The target is a helix-turn-helix transcriptional regulator from Enterobacteriaceae.

Target sequence: MILDAQVNNDELLDRICQVYGFTQKIQLARHFNIAASSLQNRYTRGTVSYDFAVQCALETGASLLWLLTGQGSQYDSKPSPT

Starting nanobody, numbered sequentially along the chain: QWQLVESGGGLVQAGGSLRLSCTASGFSIGTFYVGWYRQTAGNEREWVAFIDTGGTTRYADSVKGRFTISRDNAKNTVYLQMNSLKPEDTAVYYCAAARVYEDSGRLYIEYYWGQGTPVTVSS

Computed backbone of the complex, before any changes:
């Protein structure tokens, strides 16, 4: 799939938190096994966290399209992981 | 023609071991994140294990300490070593490969799924 879209990293990370049920950034840092400062740098620098997006999609069955862009359904219609 | 093929499934007694293979053709699996999944009849597919491009691994709680995911990029293959098998591990096992990257202002989202390999663990 190819899209002419810019990914907003803050929105991506918020959707990832939504999928995992995290309400605090520290839960996200713990899940991905990174320091809180490293997570804060991702928020402040705006570099897109594609690594988190792919891992979240593979672990949960969340749609990569939805995680990255907010478009389409939150979960893939392809084989459901759960 | 890009595809993933699982192999190595079969019938095994409880307490036994199997190694599953997920081999890519038409693309390099080393640039992809790879997951293993399992599904029983009439149920949703369950995530089992994950490996990233750098070799970092994660496991579902139900398989931690018994299953090991690994990759061999020279053979274009990801493995699932399943030890201490239980009847509850009986399922069809699937692998999936995913990659996302940005190039020239375009977003590329790539997914590939295998057809599955059946595993039966007898008591």
């Amino acid at each position: 799939m190819i899209l002419d879209a810019q990914v907003n990293n803050d929105e991506l990370l918020d959707r990832i938190c939504q999928v995992y049920g995290f309400t605090q950034k520290i839960q996200l840092a713990r899940h991905f096994n990174i320091a809180a400062s490293s997570l804060q740098n991702r928020y402040t620098r705006g570099t897109v966290s594609y690594d988190f997006a792919v891992q979240c999609a593979l672990e949960t069955g969340a749609s990569l399209l939805w995680l990255l862009t907010g478009q389409g359904s939150q979960y893939d219609s392809k084989p459901s992981p759960t | 023609q890009w595809q993933l093929v699982e192999s190595g499934g079969g019938l095994v007694q409880a307490g036994g071991s199997l190694r599953l293979s997920c081999t890519a053709s038409g693309f390099s699996i080393g640039t992809f994140y790879v997951g293993w999944y399992r599904q029983t009849a009439g149920n949703e597919r369950e995530w089992v294990a994950f490996i990233d491009t750098g070799g970092t691994t994660r496991y579902a709680d139900s398989v931690k300490g018994r299953f090991t995911i690994s990759r061999d990029n020279a053979k274009n293959t990801v493995y699932l070593q399943m030890n201490s098998l239980k009847p509850e591990d009986t399922a069809v096992y699937y692998c999936a490969a995913a990659r996302v990257y940005e190039d020239s202002g375009r977003l590329y989202i790539e997914y590939y799924w295998g057809q599955g390999t059946p595993v039966t663990v007898s008591s």

All structures and binding outcomes here are computed predictions, not measurements.

Do Arg58→His and Ala98→Asp help or hurt the binder? Its Arg58 hydrogen-bonds to the backbone of target His31, and its Ala98 rests against target Leu58. The pair is predicted to hurt, so the starting design remains the running best. Both new side chains only graze the target. Losing the hydrogen bond and putting a charge beside a leucine are both plausible costs.

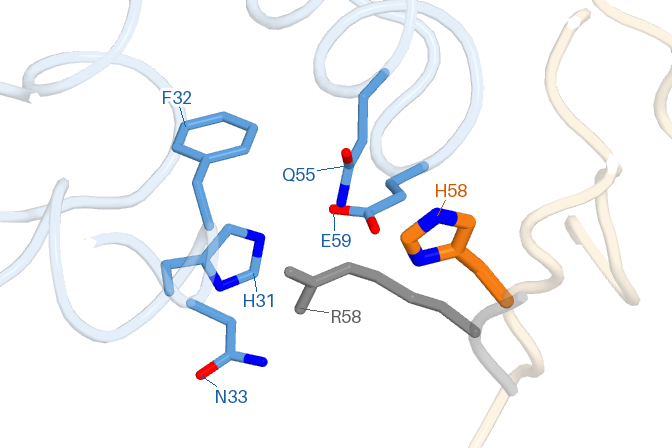
Arg58→His near target His31, Gln55 and Glu59, with the old side chain gray, the new one orange and target residues blue. These views use one predicted model apiece and draw its polar contacts as dashes; a bond that most other predictions lack is treated as absent in the text.

Does Tyr111→Leu, which replaces a CDR3 ring lying against target Leu64, strengthen binding? Yes, predicted binding improves, and the mutation is carried forward. Leu111 makes no lasting contact with the target, so the contacts don't explain the gain.

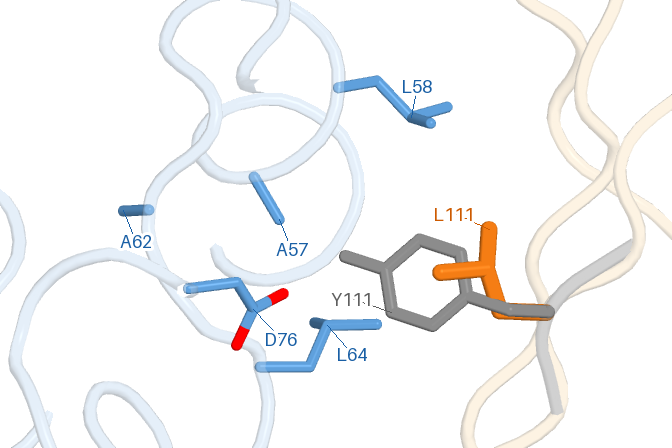
Tyr111→Leu, with target Leu58, Ala62 and Leu64.

Would a variant with Arg58→Asn and Ile109→Gly keep, gain or lose binding? In the running best, Arg58 bonds to target His31 and forms a salt bridge with target Glu59, while Ile109 in CDR3 nestles among target Met1, Leu64 and Leu68. It is expected to lose a great deal. Gly109 keeps a backbone hydrogen bond to target Met1 but has no side chain to fill that hydrophobic patch, and Asn58 makes neither of arginine's polar links. Either loss could matter.

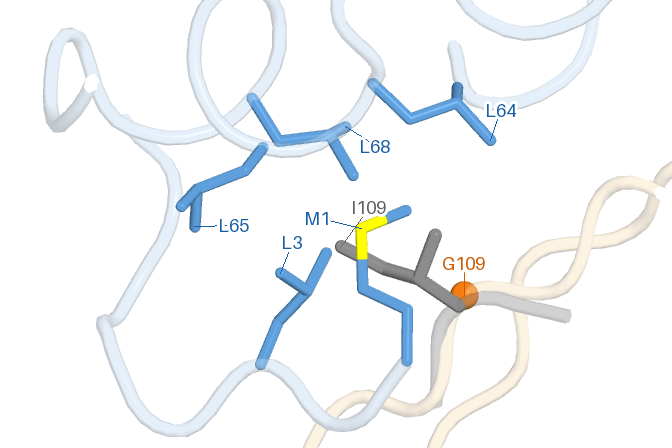
Ile109→Gly, with target Met1, Leu64 and Leu68.

Is a version with Arg106→Thr and Ile109→Leu a better binder than the running best? Arg106 lies against target Ile2 and pairs with target Asp4, and Ile109 occupies the patch just described. No, it is predicted to be poorer. Leu109 still fits among the hydrophobic residues and also reaches target Leu3 and Leu65, but Thr106 gives up the salt bridge. That loss or leucine's different shape may be responsible.

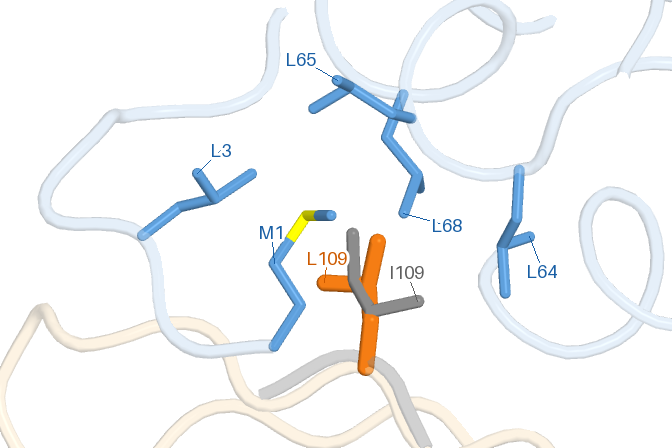
Ile109→Leu, with target Met1, Leu3, Leu64, Leu65 and Leu68.

Arg58→Trp with Arg106→Pro removes the salt bridges to target Glu59 and Asp4: gain, loss or wash? A predicted loss. Trp58 preserves the bond to the target's His31 backbone and leans on its Phe32 and Gln55, while Pro106 still touches target Ile2. The added packing apparently cannot make up for the missing charge pairs, though proline may also strain the loop.

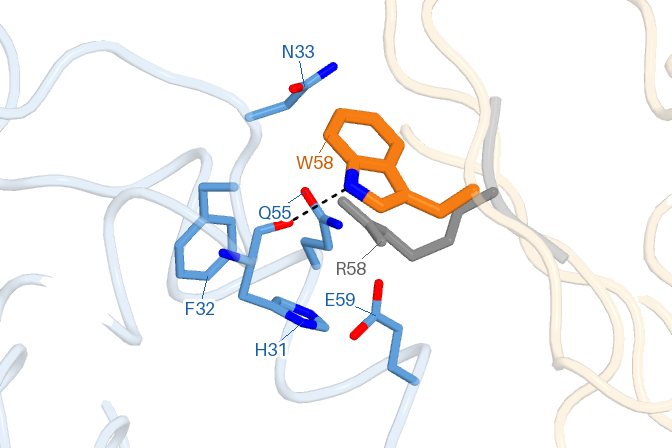
Arg58→Trp, with target His31, Phe32, Gln55 and Glu59.

Does Ser104→Gly, at a CDR3 position with no stable target contact, help or hurt? Neither, by prediction, and serine stays. Glycine doesn't engage the target either, which probably explains the indifference.

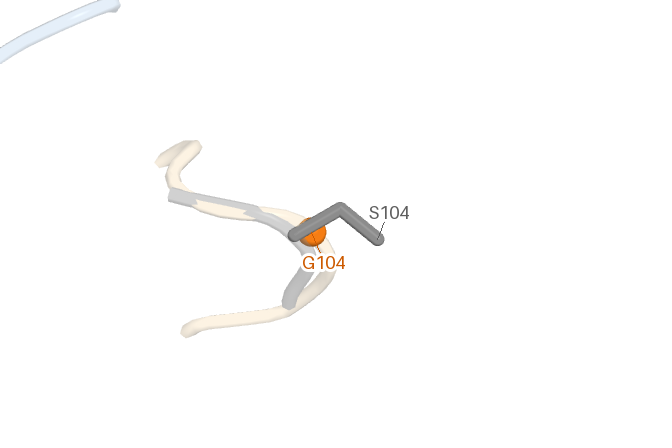
Ser104→Gly, with no target residue close enough to draw.

Do Thr31→Pro and Glu102→Arg strengthen binding? Thr31 in CDR1 has no regular partner on the target, while Glu102 in CDR3 touches and hydrogen-bonds to target Tyr50. Yes, modelled binding strengthens, and both mutations join the running best. Arg102 keeps the bond to target Tyr50 and adds one to the backbone of target Ala5, as suits a long side chain rich in hydrogen-bond donors. Proline might also help by stiffening CDR1, and this round cannot divide the credit.

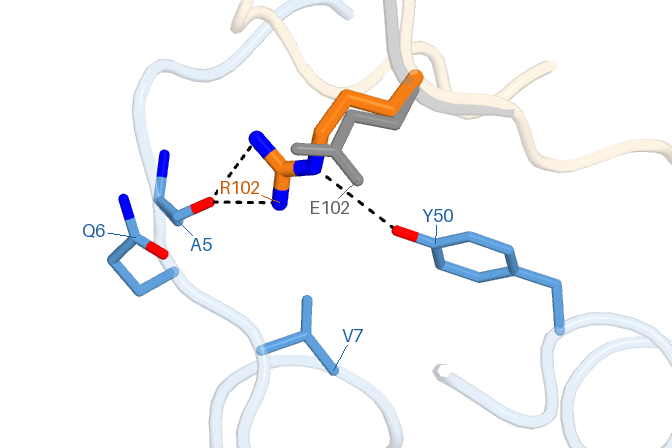
Glu102→Arg, with target Ala5 and Tyr50.

Should we expect Val100→Asn with Ile109→Tyr to keep, gain or lose binding? Val100 sits among target Tyr50, Val54, Leu64 and Leu68, and Ile109 shares those leucines while bonding to the backbone of target Met1. A large loss is predicted. The binder shifts on the target, Asn100 holds on to target Tyr50 alone, and Tyr109 touches target Leu64 and Leu65 but loses the backbone bond. A polar amide and a bulky ring seem poorly suited to this snug, greasy surface.

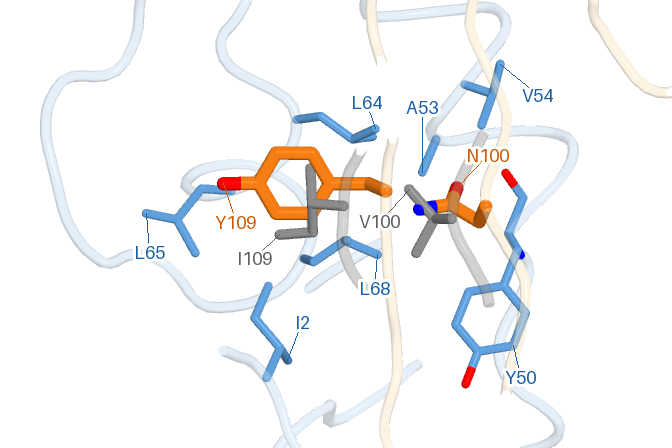
Val100→Asn and Ile109→Tyr, with target Tyr50, Val54, Leu64, Leu65 and Leu68.

Do Val100→Ile and Ser104→Gly make a better binder? Val100 fills that same hydrophobic site, and Ser104 stands clear of the target. No, the prediction is a poorer one. Ile100 loses touch with target Leu64, and binder Leu107 comes away from target Leu68. Since Ser104→Gly alone made little difference earlier, isoleucine is the likelier cause, suggesting that even one extra carbon is unwelcome here.

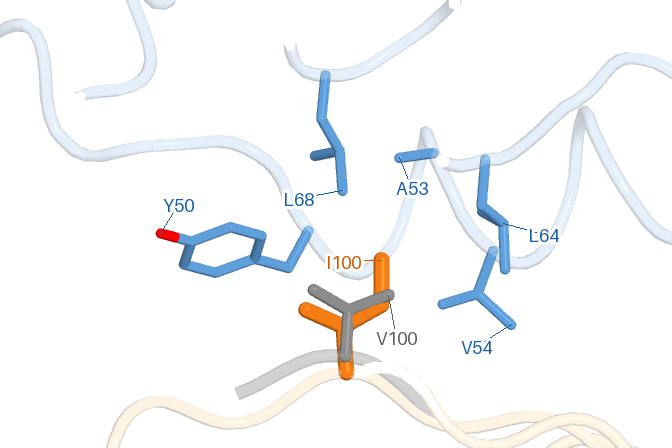
Val100→Ile, with target Tyr50, Val54, Leu64 and Leu68.

Gain, loss or wash for Phe32→Tyr with Tyr33→Met? Both lie in CDR1, where Phe32 has no persistent target contact and Tyr33 rests on target Asp51 and Val54. A computed gain, and both are carried forward. Met33 keeps those partners and adds target Gln55, while Tyr32 stays off the interface. Flexible methionine may follow the target helix better than a rigid ring, though an indirect effect of Tyr32 is possible.

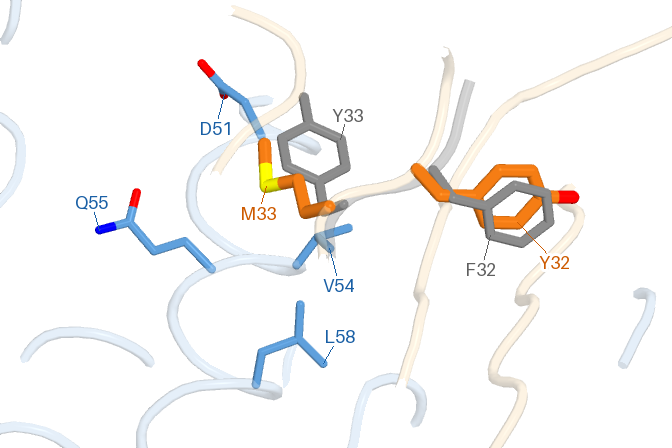
Phe32→Tyr and Tyr33→Met, with target Asp51, Val54 and Gln55.

Do Phe50→Gly and Arg58→Ser help or hurt? These CDR2 residues cover adjoining ground, Phe50 on target Gln55, Leu58 and Glu59, and Arg58 on target His31 and Glu59. They are predicted to hurt badly. Gly50 no longer reaches the target, and Ser58 just brushes its Glu59. Shrinking both side chains probably strips away much of this loop's grip.

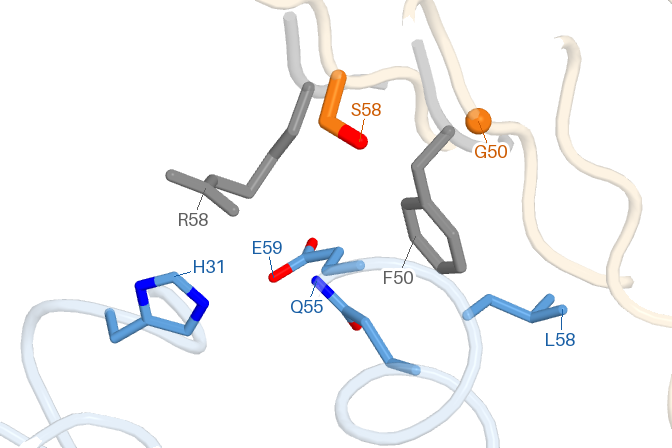
Phe50→Gly and Arg58→Ser, with target His31, Gln55, Leu58 and Glu59.

Is binding kept, gained or lost with Pro31→Asn and Met33→Tyr? Pro31 lies outside the interface, and Met33 touches target Asp51, Val54 and Gln55. Binding is expected to fall. The restored tyrosine misses target Gln55, and Asn31 finds no partner. This fits a preference for methionine at binder position 33, although removing the proline may contribute.

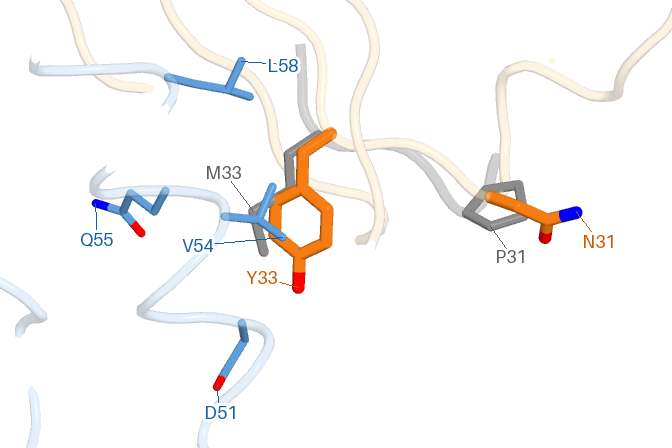
Pro31→Asn and Met33→Tyr, with target Asp51, Val54 and Gln55.

Does Val34→Ile, at a CDR1 residue that only skims target Leu58, beat the running best? No, they are predicted to be on par, so valine stays. Isoleucine makes the same glancing contact, so its extra carbon seems to find nothing useful to do.

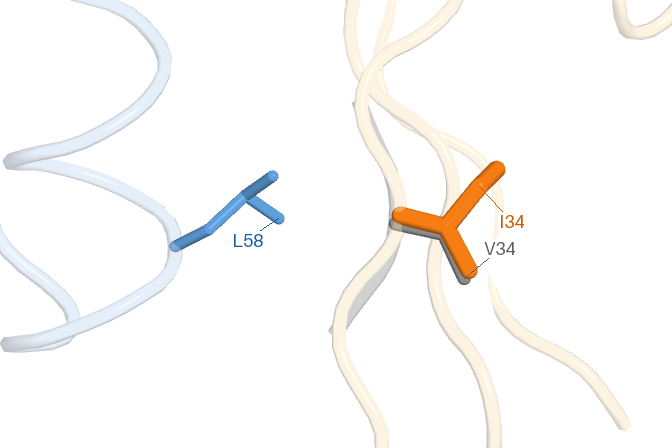
Val34→Ile, with target Leu58.

What about Phe50→Tyr with Arg106→Lys: gain, loss or wash? Phe50 spans target Gln55, Leu58 and Glu59, while Arg106 now contacts just target Ile2. A modelled loss. Tyr50 gains a hydrogen bond to target Gln55 but leaves target Glu59, and binder Met33 loses its own contact with that glutamine. Lys106 still touches target Ile2, so the new hydroxyl may be what disturbs the fit, though neither mutation is tested alone.

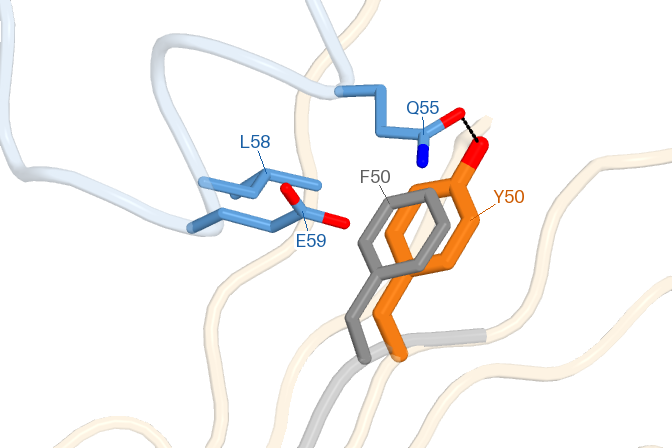
Phe50→Tyr, with target Gln55, Leu58 and Glu59.

Does Leu107→Tyr help or hurt? This CDR3 leucine pairs backbone to backbone with target Leu3, and its side chain tucks against that residue and target Tyr50. It hurts predicted binding severely. Tyr107 bonds to the backbone of target Ile2 instead and touches target Ile2, Val7 and Tyr50. The ring is probably too large for the site, pulling the loop out of register with the target's N-terminal strand.

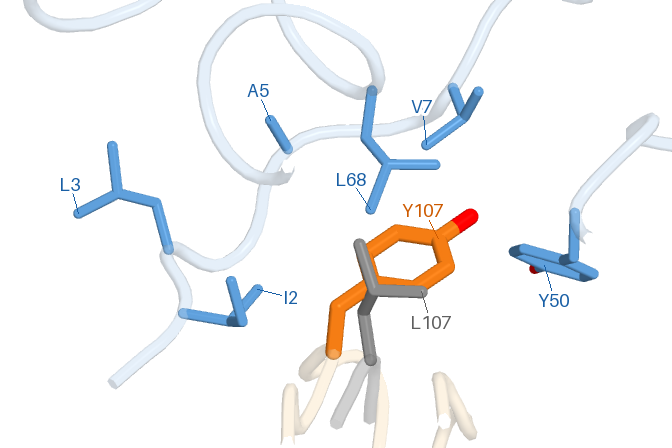
Leu107→Tyr, with target Ile2, Leu3, Val7 and Tyr50.

Does Val100→Met strengthen binding at the site lined by target Tyr50, Val54, Leu64 and Leu68? No, computed binding gets far weaker. Met100 loses both leucines, and binder Tyr37 loses its hydrogen bond to the backbone of target Leu58. Alongside the asparagine and isoleucine variants, this suggests that the site needs compactness as well as hydrophobicity.

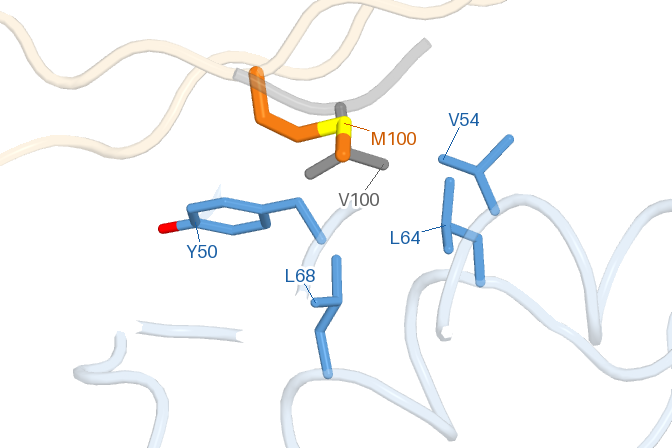
Val100→Met, with target Tyr50, Val54, Leu64 and Leu68.

Would Met33→Tyr and Arg102→Glu, both returns to starting residues, keep, gain or lose binding? Met33 lies on target Asp51, Val54 and Gln55, and Arg102 bonds to target Ala5 and Tyr50. They are predicted to lose binding. Tyr33 drops the contact with target Gln55 and Glu102 the bond to target Ala5. Glutamate's inability to donate a hydrogen bond may explain the latter, but the two effects can't be separated.

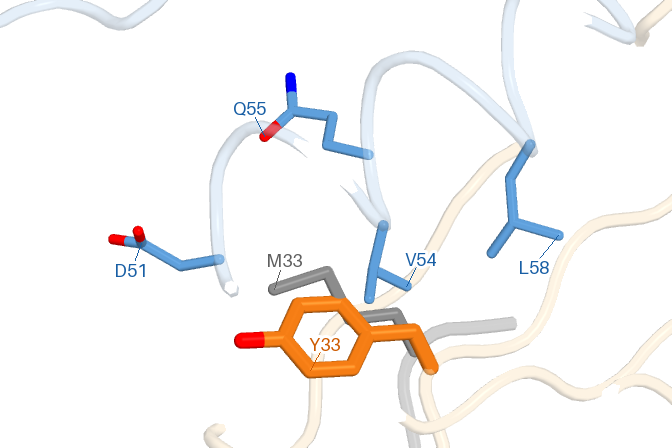
Met33→Tyr, with target Asp51, Val54 and Gln55.

Is the binder better with Met33→Thr and Ala96→Asn? Met33 covers those same three helix residues, while Ala96 hardly reaches target Leu58. No, it is modelled as poorer. Thr33 touches target Val54 and Leu58 but leaves Asp51 and Gln55, and Asn96 stays marginal. Binder Phe50 and Ala98 also come off target Leu58. Threonine may be too short, or asparagine may crowd its neighbours.

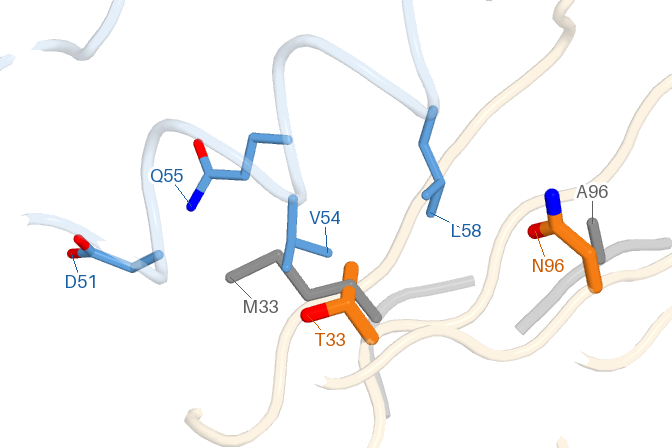
Met33→Thr and Ala96→Asn, with target Asp51, Val54, Gln55 and Leu58.

Are Phe50→Arg and Tyr108→Thr a gain, a loss or a wash? Phe50 lies across target Gln55, Leu58 and Glu59, and Tyr108 against target Ile2. A large predicted loss. Arg50 hydrogen-bonds to target Gln55 and forms a salt bridge with target Glu59, but no longer covers target Leu58. Thr108 still touches target Ile2. The new polar links seem a poor trade for aromatic packing, though the smaller threonine may share the blame.

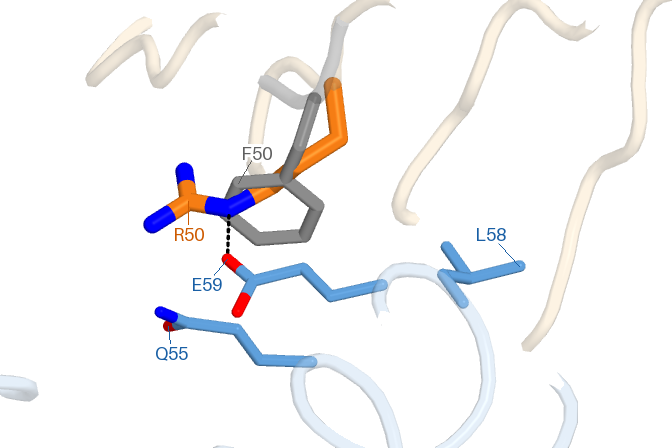
Phe50→Arg, with target Gln55, Leu58 and Glu59.

The best design overall carries Thr31→Pro, Phe32→Tyr, Tyr33→Met, Glu102→Arg and Tyr111→Leu. It is predicted to bind far better than the starting nanobody, and its interface is modelled with confidence.

Final sequence: QWQLVESGGGLVQAGGSLRLSCTASGFSIGPYMVGWYRQTAGNEREWVAFIDTGGTTRYADSVKGRFTISRDNAKNTVYLQMNSLKPEDTAVYYCAAARVYRDSGRLYIELYWGQGTPVTVSS

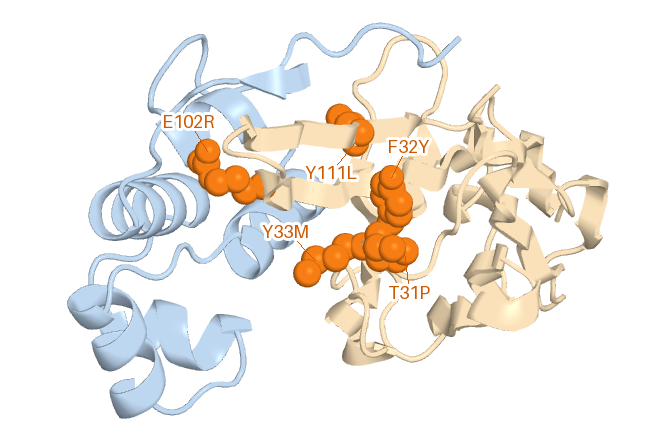
The whole final complex, with the target pale blue, the binder pale orange and the side chains that differ from the start as orange spheres.

The predictions favor a binder whose CDR3 pairs with the target's N-terminal strand and fills the hydrophobic surface beside it. Binder Leu107 and Ile109 supply backbone hydrogen bonds to target Leu3 and Met1, along with aliphatic side chains, while a compact valine at binder position 100 fits among target Tyr50, Val54, Leu64 and Leu68. Along the target helix from Asp51 to Glu59, they favor a flexible methionine at binder position 33 and a plain phenyl ring at 50, backed by framework Tyr37 and Trp47. Arginines appear to suit the polar sites, with binder Arg58 reaching target His31 and Glu59, and binder Arg102 reaching target Ala5 and Tyr50. The preferences at 33, 50, 58, 102 and 109 rest on paired mutations and are less certain. Leucine is favored over tyrosine at binder position 111, for no reason visible in the contacts.

The predictions argue against enlarging binder Val100 or making it polar, putting tyrosine at 107 or 109, cutting 50 or 109 down to glycine, and trading a well-fitted hydrophobic contact for a new hydrogen bond or salt bridge.